# Minibinder variants against the plasmid stabilization system protein

The target was the plasmid stabilization system protein from Pseudomonadota, possibly a single domain of it.

Target sequence: MPRIIITEGATQGLERCRLFLAEKSPLAAARAARAIAQQFELLETEPEIGRPWEEFPQLRELLIPFGDSGFVALYRYEPNDNALYVLAFRHQKEAGY

Starting binder sequence: SELERRRNFISLAQLKEILASWAPDDEESEDSDEAVKSADKAFEEAGKQSGIEYGPGGFSKSDLANVFRVNKAIDEDMARRAAQ

Predicted structure:
Amino acid sequence: MPRIIITEGATQGLERCRLFLAEKSPLAAARAARAIAQQFELLETEPEIGRPWEEFPQLRELLIPFGDSGFVALYRYEPNDNALYVLAFRHQKEAGY
Amino acid sequence: SELERRRNFISLAQLKEILASWAPDDEESEDSDEAVKSADKAFEEAGKQSGIEYGPGGFSKSDLANVFRVNKAIDEDMARRAAQ
């Protein structure tokens, strides 16, 4: 099982989402935290579950279901290092789609 | 690794502790489904108003610049260790 490593870019994205959720609803924030933790734990057993980017297949997207949409985590799985780096994090609709 | 410590990366265990602080000490309720839908709409509206330029995968240009910078640092760390 790879080590799951959360980079500063991902923690910044997570904090951005936390602040937004906490302002809107503590209940939504609680649901999000559970969904995020569960999906990141899934990466320990299924590190290749994310969809690889076509131009940068080293990078993969993990969709984390939440409400009618979800969050997106961008990660790199490096089996030679037994490591998985979560590089960025956002809400799916953050970009208006 | 030394990269991980120097760049202030955290483990999944540490993240789970942070995520636990998001949750109130209450049981989940049916009202949370409506709260989740409202939050979805709020995220969409904030994105439209931000003026932020977005790139591949809907990540901001700022996020992408950081992603590729860190990705290069990972490559360099691996290359350095392989040469030892």
């Amino acid at each position: 099982m790879p080590r799951i490593i959360i980079t500063e870019g991902a923690t910044q994205g997570l904090e951005r989402c936390r602040l937004f959720l906490a302002e809107k609803s503590p209940l939504a924030a609680a649901r999000a935290a559970r969904a995020i933790a569960q999906q990141f734990e899934l990466l320990e057993t299924e590190p290749e579950i994310g969809r690889p980017w076509e131009e940068f297949p080293q990078l993969r997207e993990l969709l984390i279901p939440f409400g009618d949409s979800g969050f997106v985590a961008l990660y790199r799985y490096e089996p030679n290092d037994n490591a998985l780096y979560v590089l960025a994090f956002r809400h799916q609709k953050e970009a208006g789609y | 690794s030394e990269l991980e410590r120097r760049r202030n990366f955290i483990s999944l265990a540490q993240l789970k502790e942070i995520l636990a602080s998001w949750a109130p000490d209450d049981e989940e309720s049916e009202d949370s489904d409506e709260a989740v839908k409202s939050a979805d709409k709020a995220f969409e509206e904030a994105g439209k108003q931000s003026g932020i330029e977005y790139g591949p995968g809907g990540f901001s240009k700022s996020d992408l610049a950081n992603v590729f910078r860190v990705n290069k640092a990972i490559d360099e760390d691996m290359a350095r260790r392989a040469a030892q």

All structures and outcomes were computed, and none was confirmed by experiment.

## Mutant 1

Four substitutions were made in the starting binder: Ser29→Tyr, Phe43→His, Glu44→Trp and Val67→Ile. Loop residue Ser29 grazed target Leu27. In helix 3, Phe43 lay against target Cys17, Phe20, Leu21, Phe71 and His91, and Glu44 against target Lys93. Val67, in helix 4, touched target Leu74 and Leu87.

Our model estimated that the set left binding about the same, and the starting design remained the parent. His43 lost target Leu21 and Phe71, Tyr29 settled on target Leu27, Trp44 kept target Lys93, and Ile67 traded target Leu87 for Ala88. Gains and losses may have cancelled.

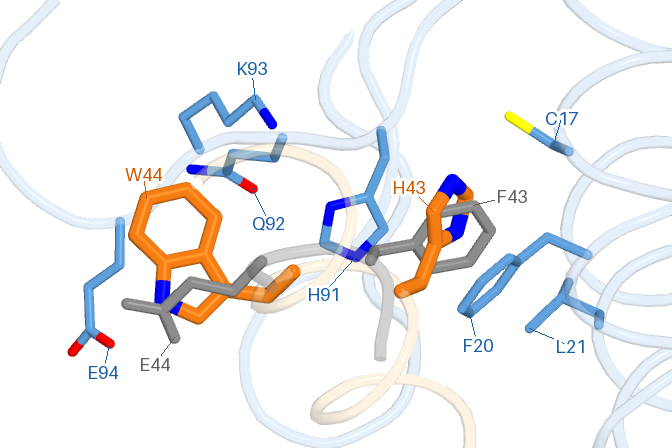
Phe43→His and Glu44→Trp, with old side chains gray, new ones orange, and target residues including Phe20, His91 and Lys93 blue. Each close-up shows one of several predicted models, with close polar atoms joined by dashes; the description keeps to bonds found in a majority of the models.

## Mutant 2

Glu28→Asp shortened a binder loop residue that formed a salt bridge with target Arg34.

This mutant was predicted to bind much like the parent and was not kept. Asp28 made the same bridge, suggesting that either length of acidic side chain could reach the arginine.

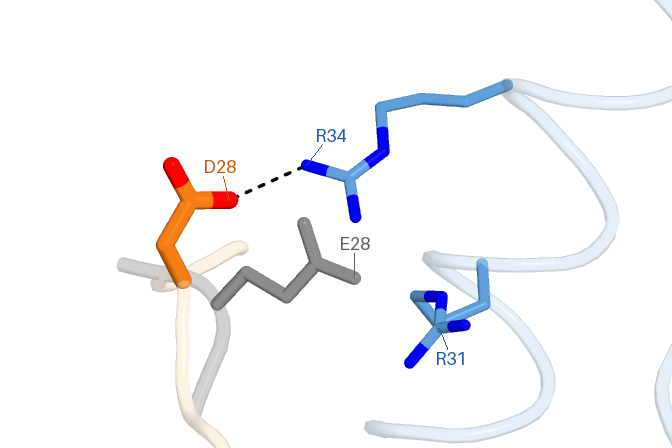
Glu28→Asp beside target Arg31 and Arg34.

## Mutant 3

Ser60→Pro changed a residue in binder strand 2 that had no consistent contact with the target.

Modeling suggested that the binder gained affinity, and this mutant became the parent. Pro60 rested against target Arg16, while binder Pro56 and Phe68 picked up target Glu55 and Trp53, respectively, and a few other contacts dropped away. Proline restricts the backbone, so it may have steadied this segment as well as adding a contact.

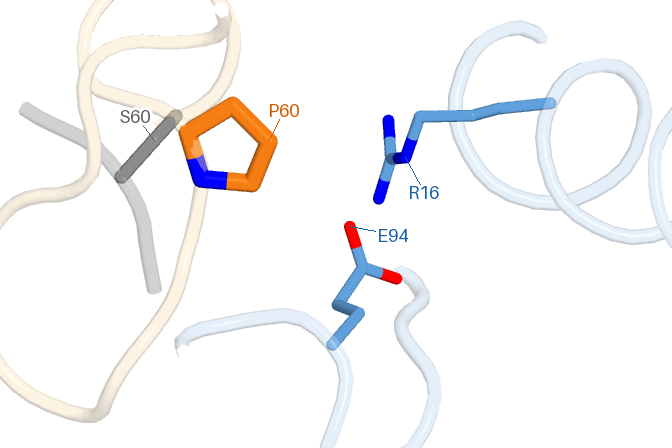
Ser60→Pro with target Arg16 and Glu94.

## Mutant 4

Glu28→Val in the binder loop was combined with Val36→Ser, Ala46→Leu and Lys48→Gln in helix 3. Glu28 paired with target Arg34, Val36 touched target Arg31 and Phe66, Ala46 met target Phe20, and Lys48 brushed target Glu94.

Following these substitutions, the binder was predicted to bind more weakly, and the parent stood. Val28 could not form the salt bridge, and target Arg31 lost its contacts with binder positions 32, 33 and 36. Leu46 stayed on target Phe20, and Gln48 had no regular partner. Loosening around the two target arginines was a plausible cause, though no substitution was tested alone.

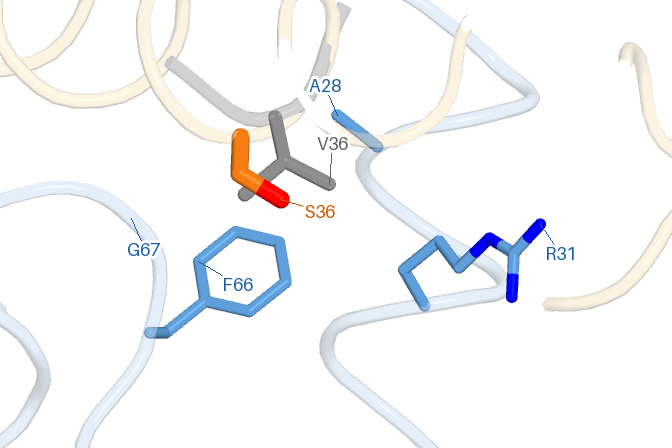
Val36→Ser near target Ala28, Arg31 and Phe66.

## Mutant 5

Leu15→Ala trimmed a side chain in binder helix 2 that sat against target Ile6, Leu14 and Phe40.

The prediction was that this weakened binding, so the parent kept its leucine. Ala15 reached only target Ile6, and the distant binder residues Pro56 and Phe68 lost target Glu55 and Trp53. In this parent, the cost could have come from reduced local packing or from those remote shifts.

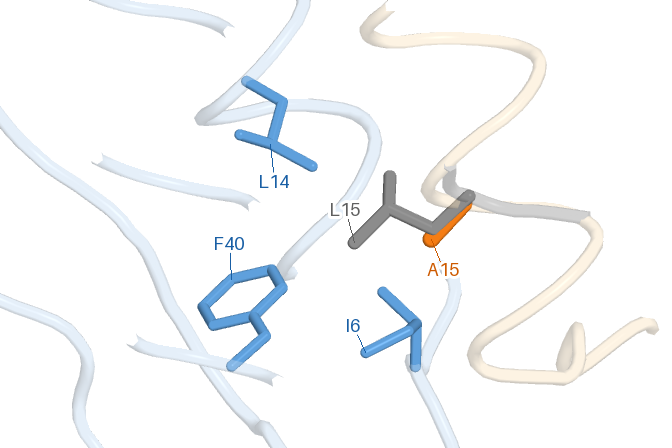
Leu15→Ala with target Ile6, Leu14 and Phe40.

## Mutant 6

This mutant carried Phe9→Tyr, Leu15→Phe, Lys16→Arg and Met78→Leu. Binder loop residue Phe9 touched target Ile5 and Thr7. In helix 2, Leu15 met target Ile6, Leu14 and Phe40, and Lys16 formed a salt bridge with target Glu41. Met78, in helix 4, lay on target Glu78.

The direction of predicted binding was downward, and the set was dropped. Tyr9 kept the same partners, Phe15 added target Ile36, Arg16 switched to target Glu44, and Leu78 added target Asp81. However, binder Leu12 lost its backbone hydrogen bond to target Ile4. The bulkier residues in helix 2 may have displaced it, although their effects could not be separated from the rest.

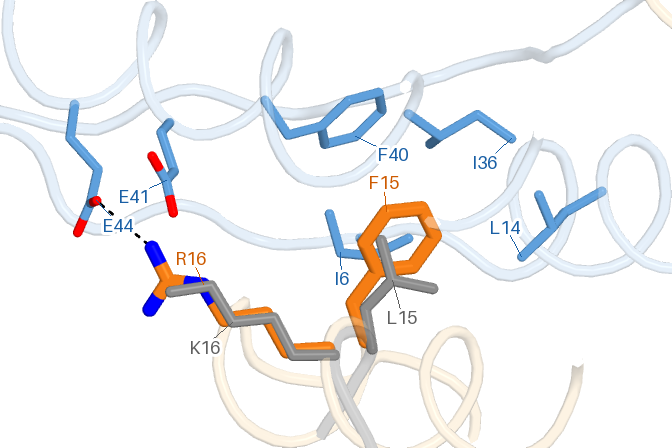
Leu15→Phe and Lys16→Arg near target Ile36, Phe40, Glu41 and Glu44.

## Mutant 7

Phe9→Met replaced the binder ring lying on target Ile5 and Thr7 with a flexible side chain.

Our model estimated that the substitution diminished binding, and the parent was unchanged. Met9 kept both partners and added target Tyr85, while binder Phe68 lost target Trp53. The local contacts did not explain the decline.

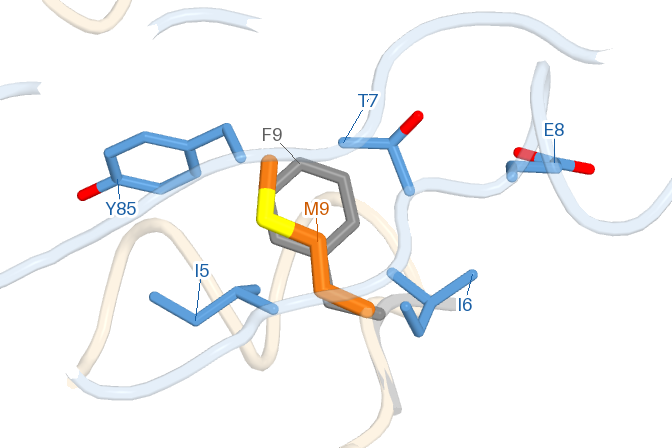
Phe9→Met beside target Ile5, Thr7 and Tyr85.

## Mutant 8

Ile10→Val in a binder loop accompanied Gly58→Leu, Phe59→Ile and Pro60→Tyr in strand 2. Ile10 touched target Ile6 and Thr11 and shared a backbone hydrogen bond with the former. The Gly58 backbone bonded to target Tyr97, Phe59 covered target Leu74, Ala88, Phe89 and Arg90, and Pro60 met target Arg16.

This combination was predicted to bind more loosely and was discarded. Val10 kept its backbone bond, but Leu58 only skimmed target Arg90, Ile59 had no lasting contact, and Tyr60 moved to target Gly96. Replacing a glycine and a proline together may have reshaped the strand and drawn it off the target.

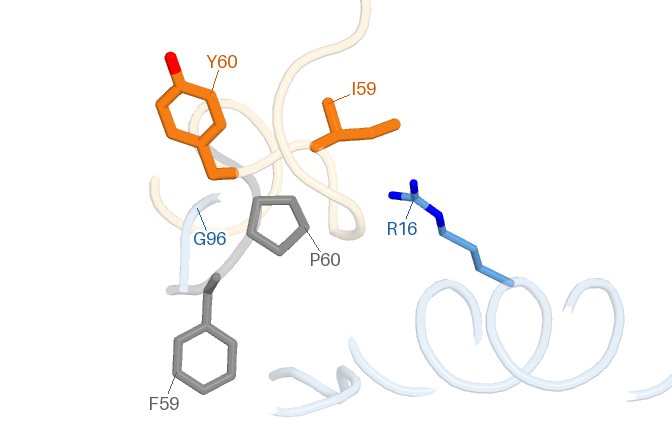
Phe59→Ile and Pro60→Tyr near target Arg16 and Gly96, with the old binder laid onto the new pose.

## Mutant 9

Leu12→Asn put a polar residue into binder helix 2. Leu12 made a backbone hydrogen bond with target Ile4 and nestled among target Ile4, Phe40, Glu41 and Glu44.

Modeling suggested that the binder lost affinity, so Leu12 stayed. Asn12 preserved the backbone bond and hydrogen-bonded to target Glu44, but no longer touched target Phe40 or Glu41. Binder Lys16 also lost its salt bridge. One new hydrogen bond probably could not repay the lost nonpolar burial and charge pairing.

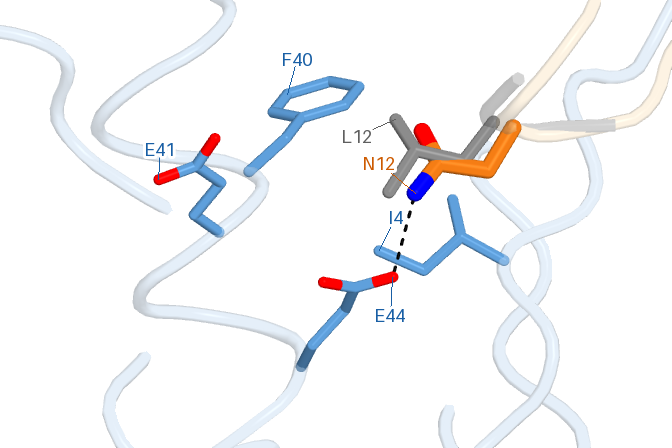
Leu12→Asn among target Ile4, Phe40, Glu41 and Glu44.

## Mutant 10

The binder received Arg7→Leu, Phe9→Met, Ala23→Gly and Ala39→Ile. Arg7, in helix 1, had no regular target partner. In the loops, Phe9 touched target Ile5 and Thr7, and Ala23 touched target Ala30. Ala39, in helix 3, only just reached target Phe20, Leu21 and Ala28.

Following these substitutions, the binder was predicted to bind more strongly, and all four passed into the new parent. Ile39 fitted against target Leu21, Ala28 and Phe66, and Met9 added target Tyr85, whereas Leu7 and Gly23 made only glancing contacts. Filling hydrophobic space at position 39 was the likeliest explanation, especially as Phe9→Met alone had fared worse, but Ala39→Ile was not isolated.

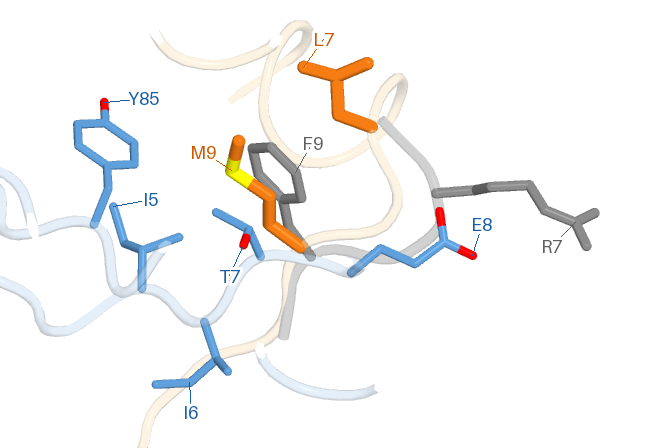
Phe9→Met and Arg7→Leu near target Ile5, Thr7, Glu8 and Tyr85.

## Mutant 11

This mutant combined Asn8→Glu, Ala35→Glu, Phe43→Glu and Phe59→Met. Binder loop residue Asn8 lightly touched target Ile6 and Glu8, and Ala35, in helix 3, brushed target Ser25 and Ala28. Phe43 sat among target Cys17, Phe20, Leu21, Phe71, His91 and Lys93. Phe59 lay on target Trp53, Val72, Leu74 and Ala88 through Arg90.

Predicted binding went sharply downward, and the parent was retained. Binder Glu43 kept only target Phe20 and His91, Met59 kept only target Ala88 and Arg90, and binder Glu8 came close to the target's own Glu8. A charge in a largely hydrophobic pocket, together with repulsion between the glutamates, probably outweighed a new hydrogen bond from Glu35 to target Ser25.

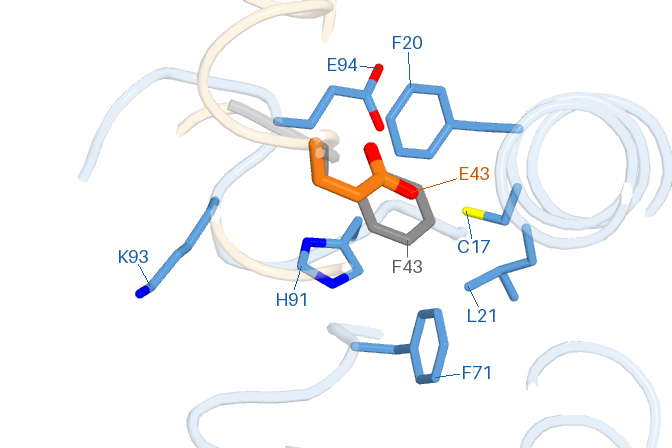
Phe43→Glu among target Cys17, Phe20, Leu21, Phe71 and His91.

## Mutant 12

Pro60→Asp replaced the proline of binder strand 2, which in this parent made only faint contact with target Arg16 and Glu94.

The expected effect was weaker binding, and Pro60 was kept. Asp60 found no stable partner despite the nearby arginine, and binder Tyr54 lost its hydrogen bond to target Glu94. This fitted the idea that proline contributed more through backbone shape than through direct contact.

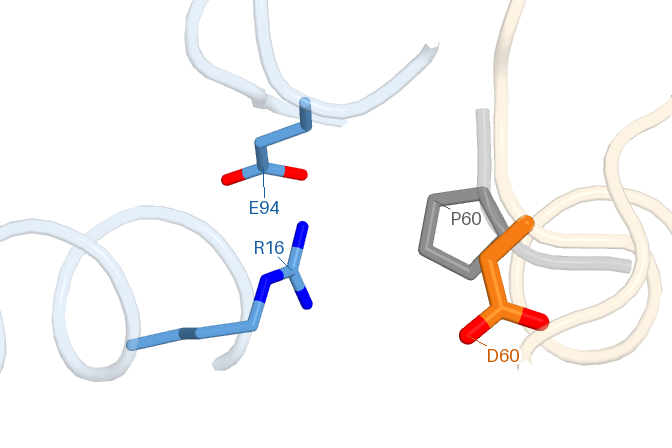
Pro60→Asp with target Arg16 and Glu94.

## Mutant 13

Phe59→Leu removed the ring in binder strand 2 that contacted target Trp53, Val72, Leu74, Ala88, Phe89 and Arg90.

Our model estimated that binding hardly changed, and the parent stayed in place. Leu59 touched only target Ala88 and Arg90. The ring's wider reach apparently added little, so an extensive set of contacts did not by itself make a residue essential.

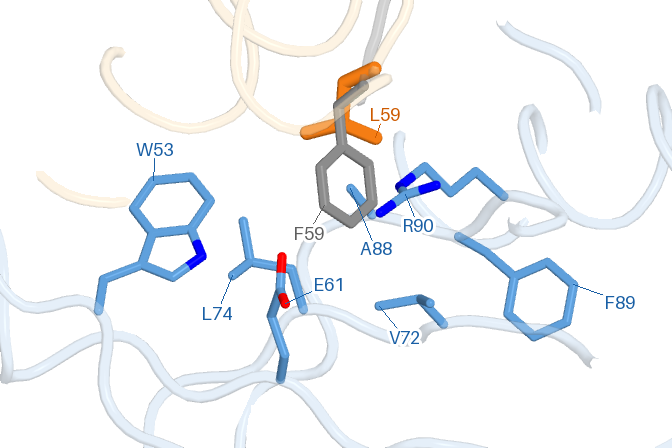
Phe59→Leu near target Trp53, Leu74, Ala88 and Arg90.

## Mutant 14

Phe59→Met was made alone, replacing the same binder ring on the patch around target Leu74 and Ala88.

This mutant was predicted to bind about as tightly as the parent and was not adopted. Met59 touched target Leu74, Ala88 and Arg90, which seemed to be enough nonpolar cover. The large drop in mutant 11 therefore probably depended on one or more of its three new glutamates.

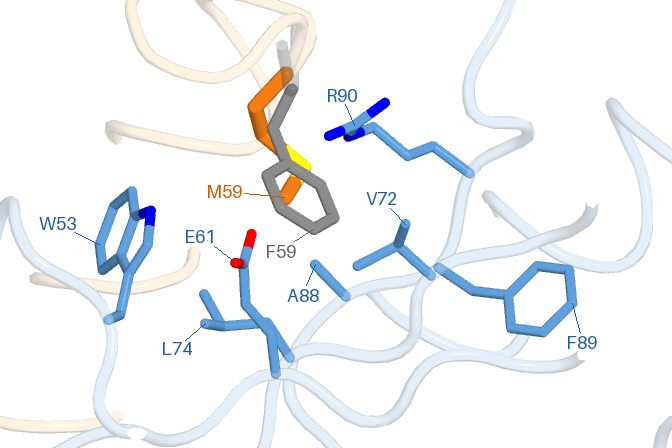
Phe59→Met near target Trp53, Leu74, Ala88 and Arg90.

## Mutant 15

Ile52→Thr made a binder loop residue smaller and more polar. Ile52 had only marginal contact with target Arg16.

Modeling suggested a loss of affinity, and the substitution was dropped. Thr52 made no persistent contact, while binder Phe43 lost target Phe71 and binder Tyr54 lost its hydrogen bond to target Glu94. The isoleucine may have helped to position these residues from within the binder.

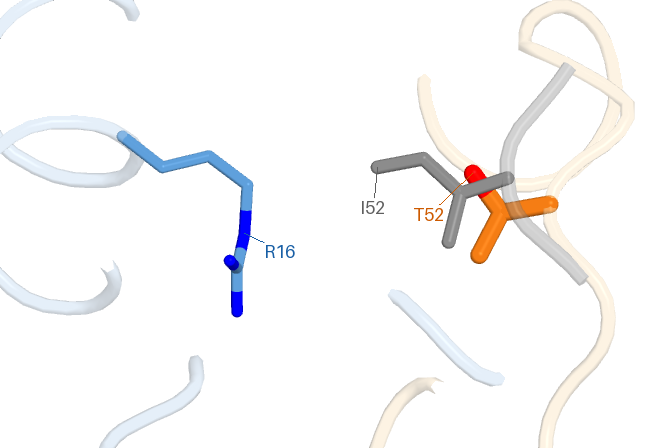
Ile52→Thr beside target Arg16.

## Mutant 16

Leu15→Ala was made again, now in the parent carrying the substitutions of mutant 10. Binder Leu15 still lay against target Ile6, Leu14 and Phe40.

Following this substitution, the binder was predicted to bind more strongly, and it became the parent. Ala15 again touched only target Ile6, but this time binder Trp22 gained target Cys17 and nothing was lost elsewhere. The smaller residue may have let helix 2 settle differently in this background. The contacts at position 15 itself did not explain the reversal from mutant 5.

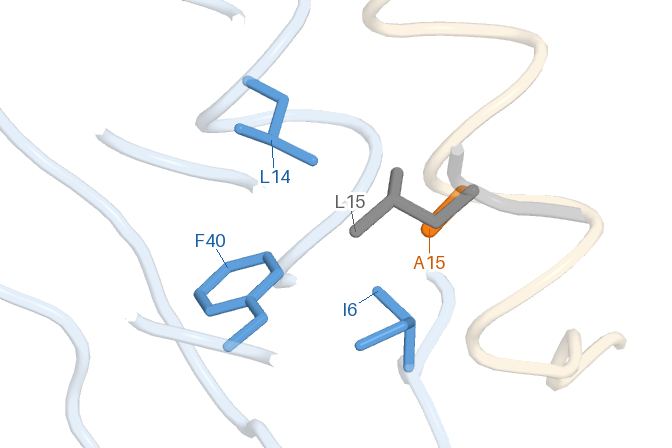
Leu15→Ala with target Ile6, Leu14 and Phe40.

## Mutant 17

Trp22→Phe shrank an aromatic residue in binder helix 2 that spanned target Leu14, Cys17, Arg18, Leu21, Ala29, Ala33 and Ile36.

The prediction was that binding stayed about the same, and the parent kept Trp22. Phe22 held on to target Arg18, Leu21, Ala29 and Ala33, and binder Glu28 gained a salt bridge with target Arg31. The smaller ring may have sufficed, or the new bridge may have offset the lost packing.

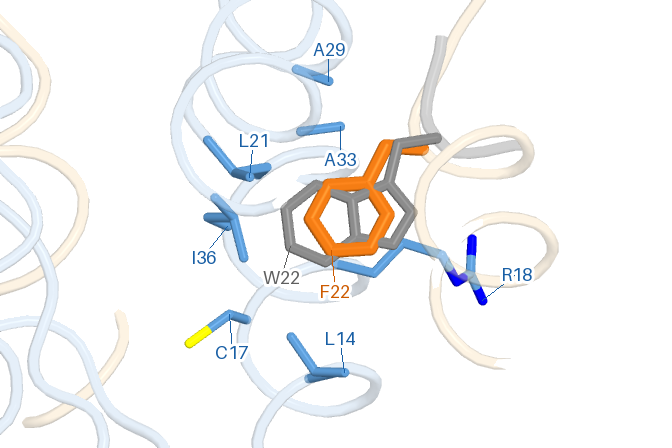
Trp22→Phe among target Leu14, Arg18, Leu21, Ala29 and Ala33.

## Final design and what the target favors

The best design was mutant 16, with predicted binding far better than that of the start. It carried Arg7→Leu, Phe9→Met, Leu15→Ala, Ala23→Gly, Ala39→Ile and Ser60→Pro.

Final binder sequence: SELERRLNMISLAQAKEILASWGPDDEESEDSDEAVKSIDKAFEEAGKQSGIEYGPGGFPKSDLANVFRVNKAIDEDMARRAAQ

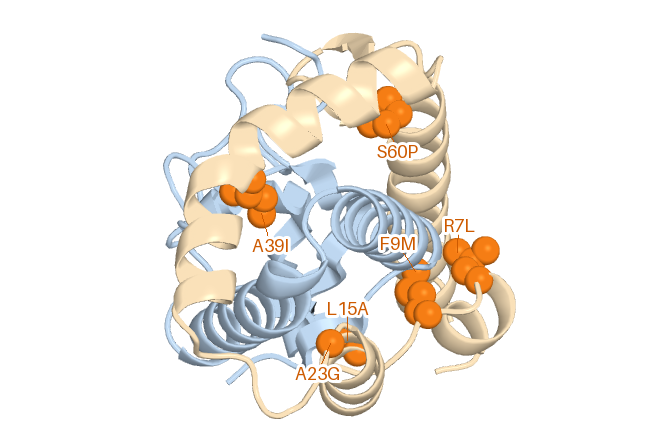
The final complex, with the target pale blue, the binder pale orange and side chains that differ from the start as orange spheres.

The predictions favored hydrophobic side chains against the target's helices: leucine at binder position 12, an aromatic ring at 22 and, on the evidence of combined substitutions only, isoleucine at 39 and a ring at 43. In strand 2 they favored proline at 60 over serine or aspartate, with phenylalanine, leucine or methionine at 59. Isoleucine was preferred to threonine at 52, and the better size at 15 depended on the rest of the sequence.

Around this core, the best design kept backbone hydrogen bonds from binder Ile10 and Leu12 to target Ile6 and Ile4. It also kept complementary charges, with binder Lys16 facing target Glu41, binder Asp33 facing target Arg31, and binder Glu28 facing target Arg34, where aspartate served about as well. Helix 4 added nonpolar contact with target Leu74 and Leu87 and polar bonds to target Arg76, though it was little tested.

The predictions argued against a polar residue at binder position 12. Less directly, they argued against acids at 8 and 43, extra bulk at 15 and 16 together, stripping the contacts around target Arg31 and Arg34, and replacing binder positions 58 to 60 all at once.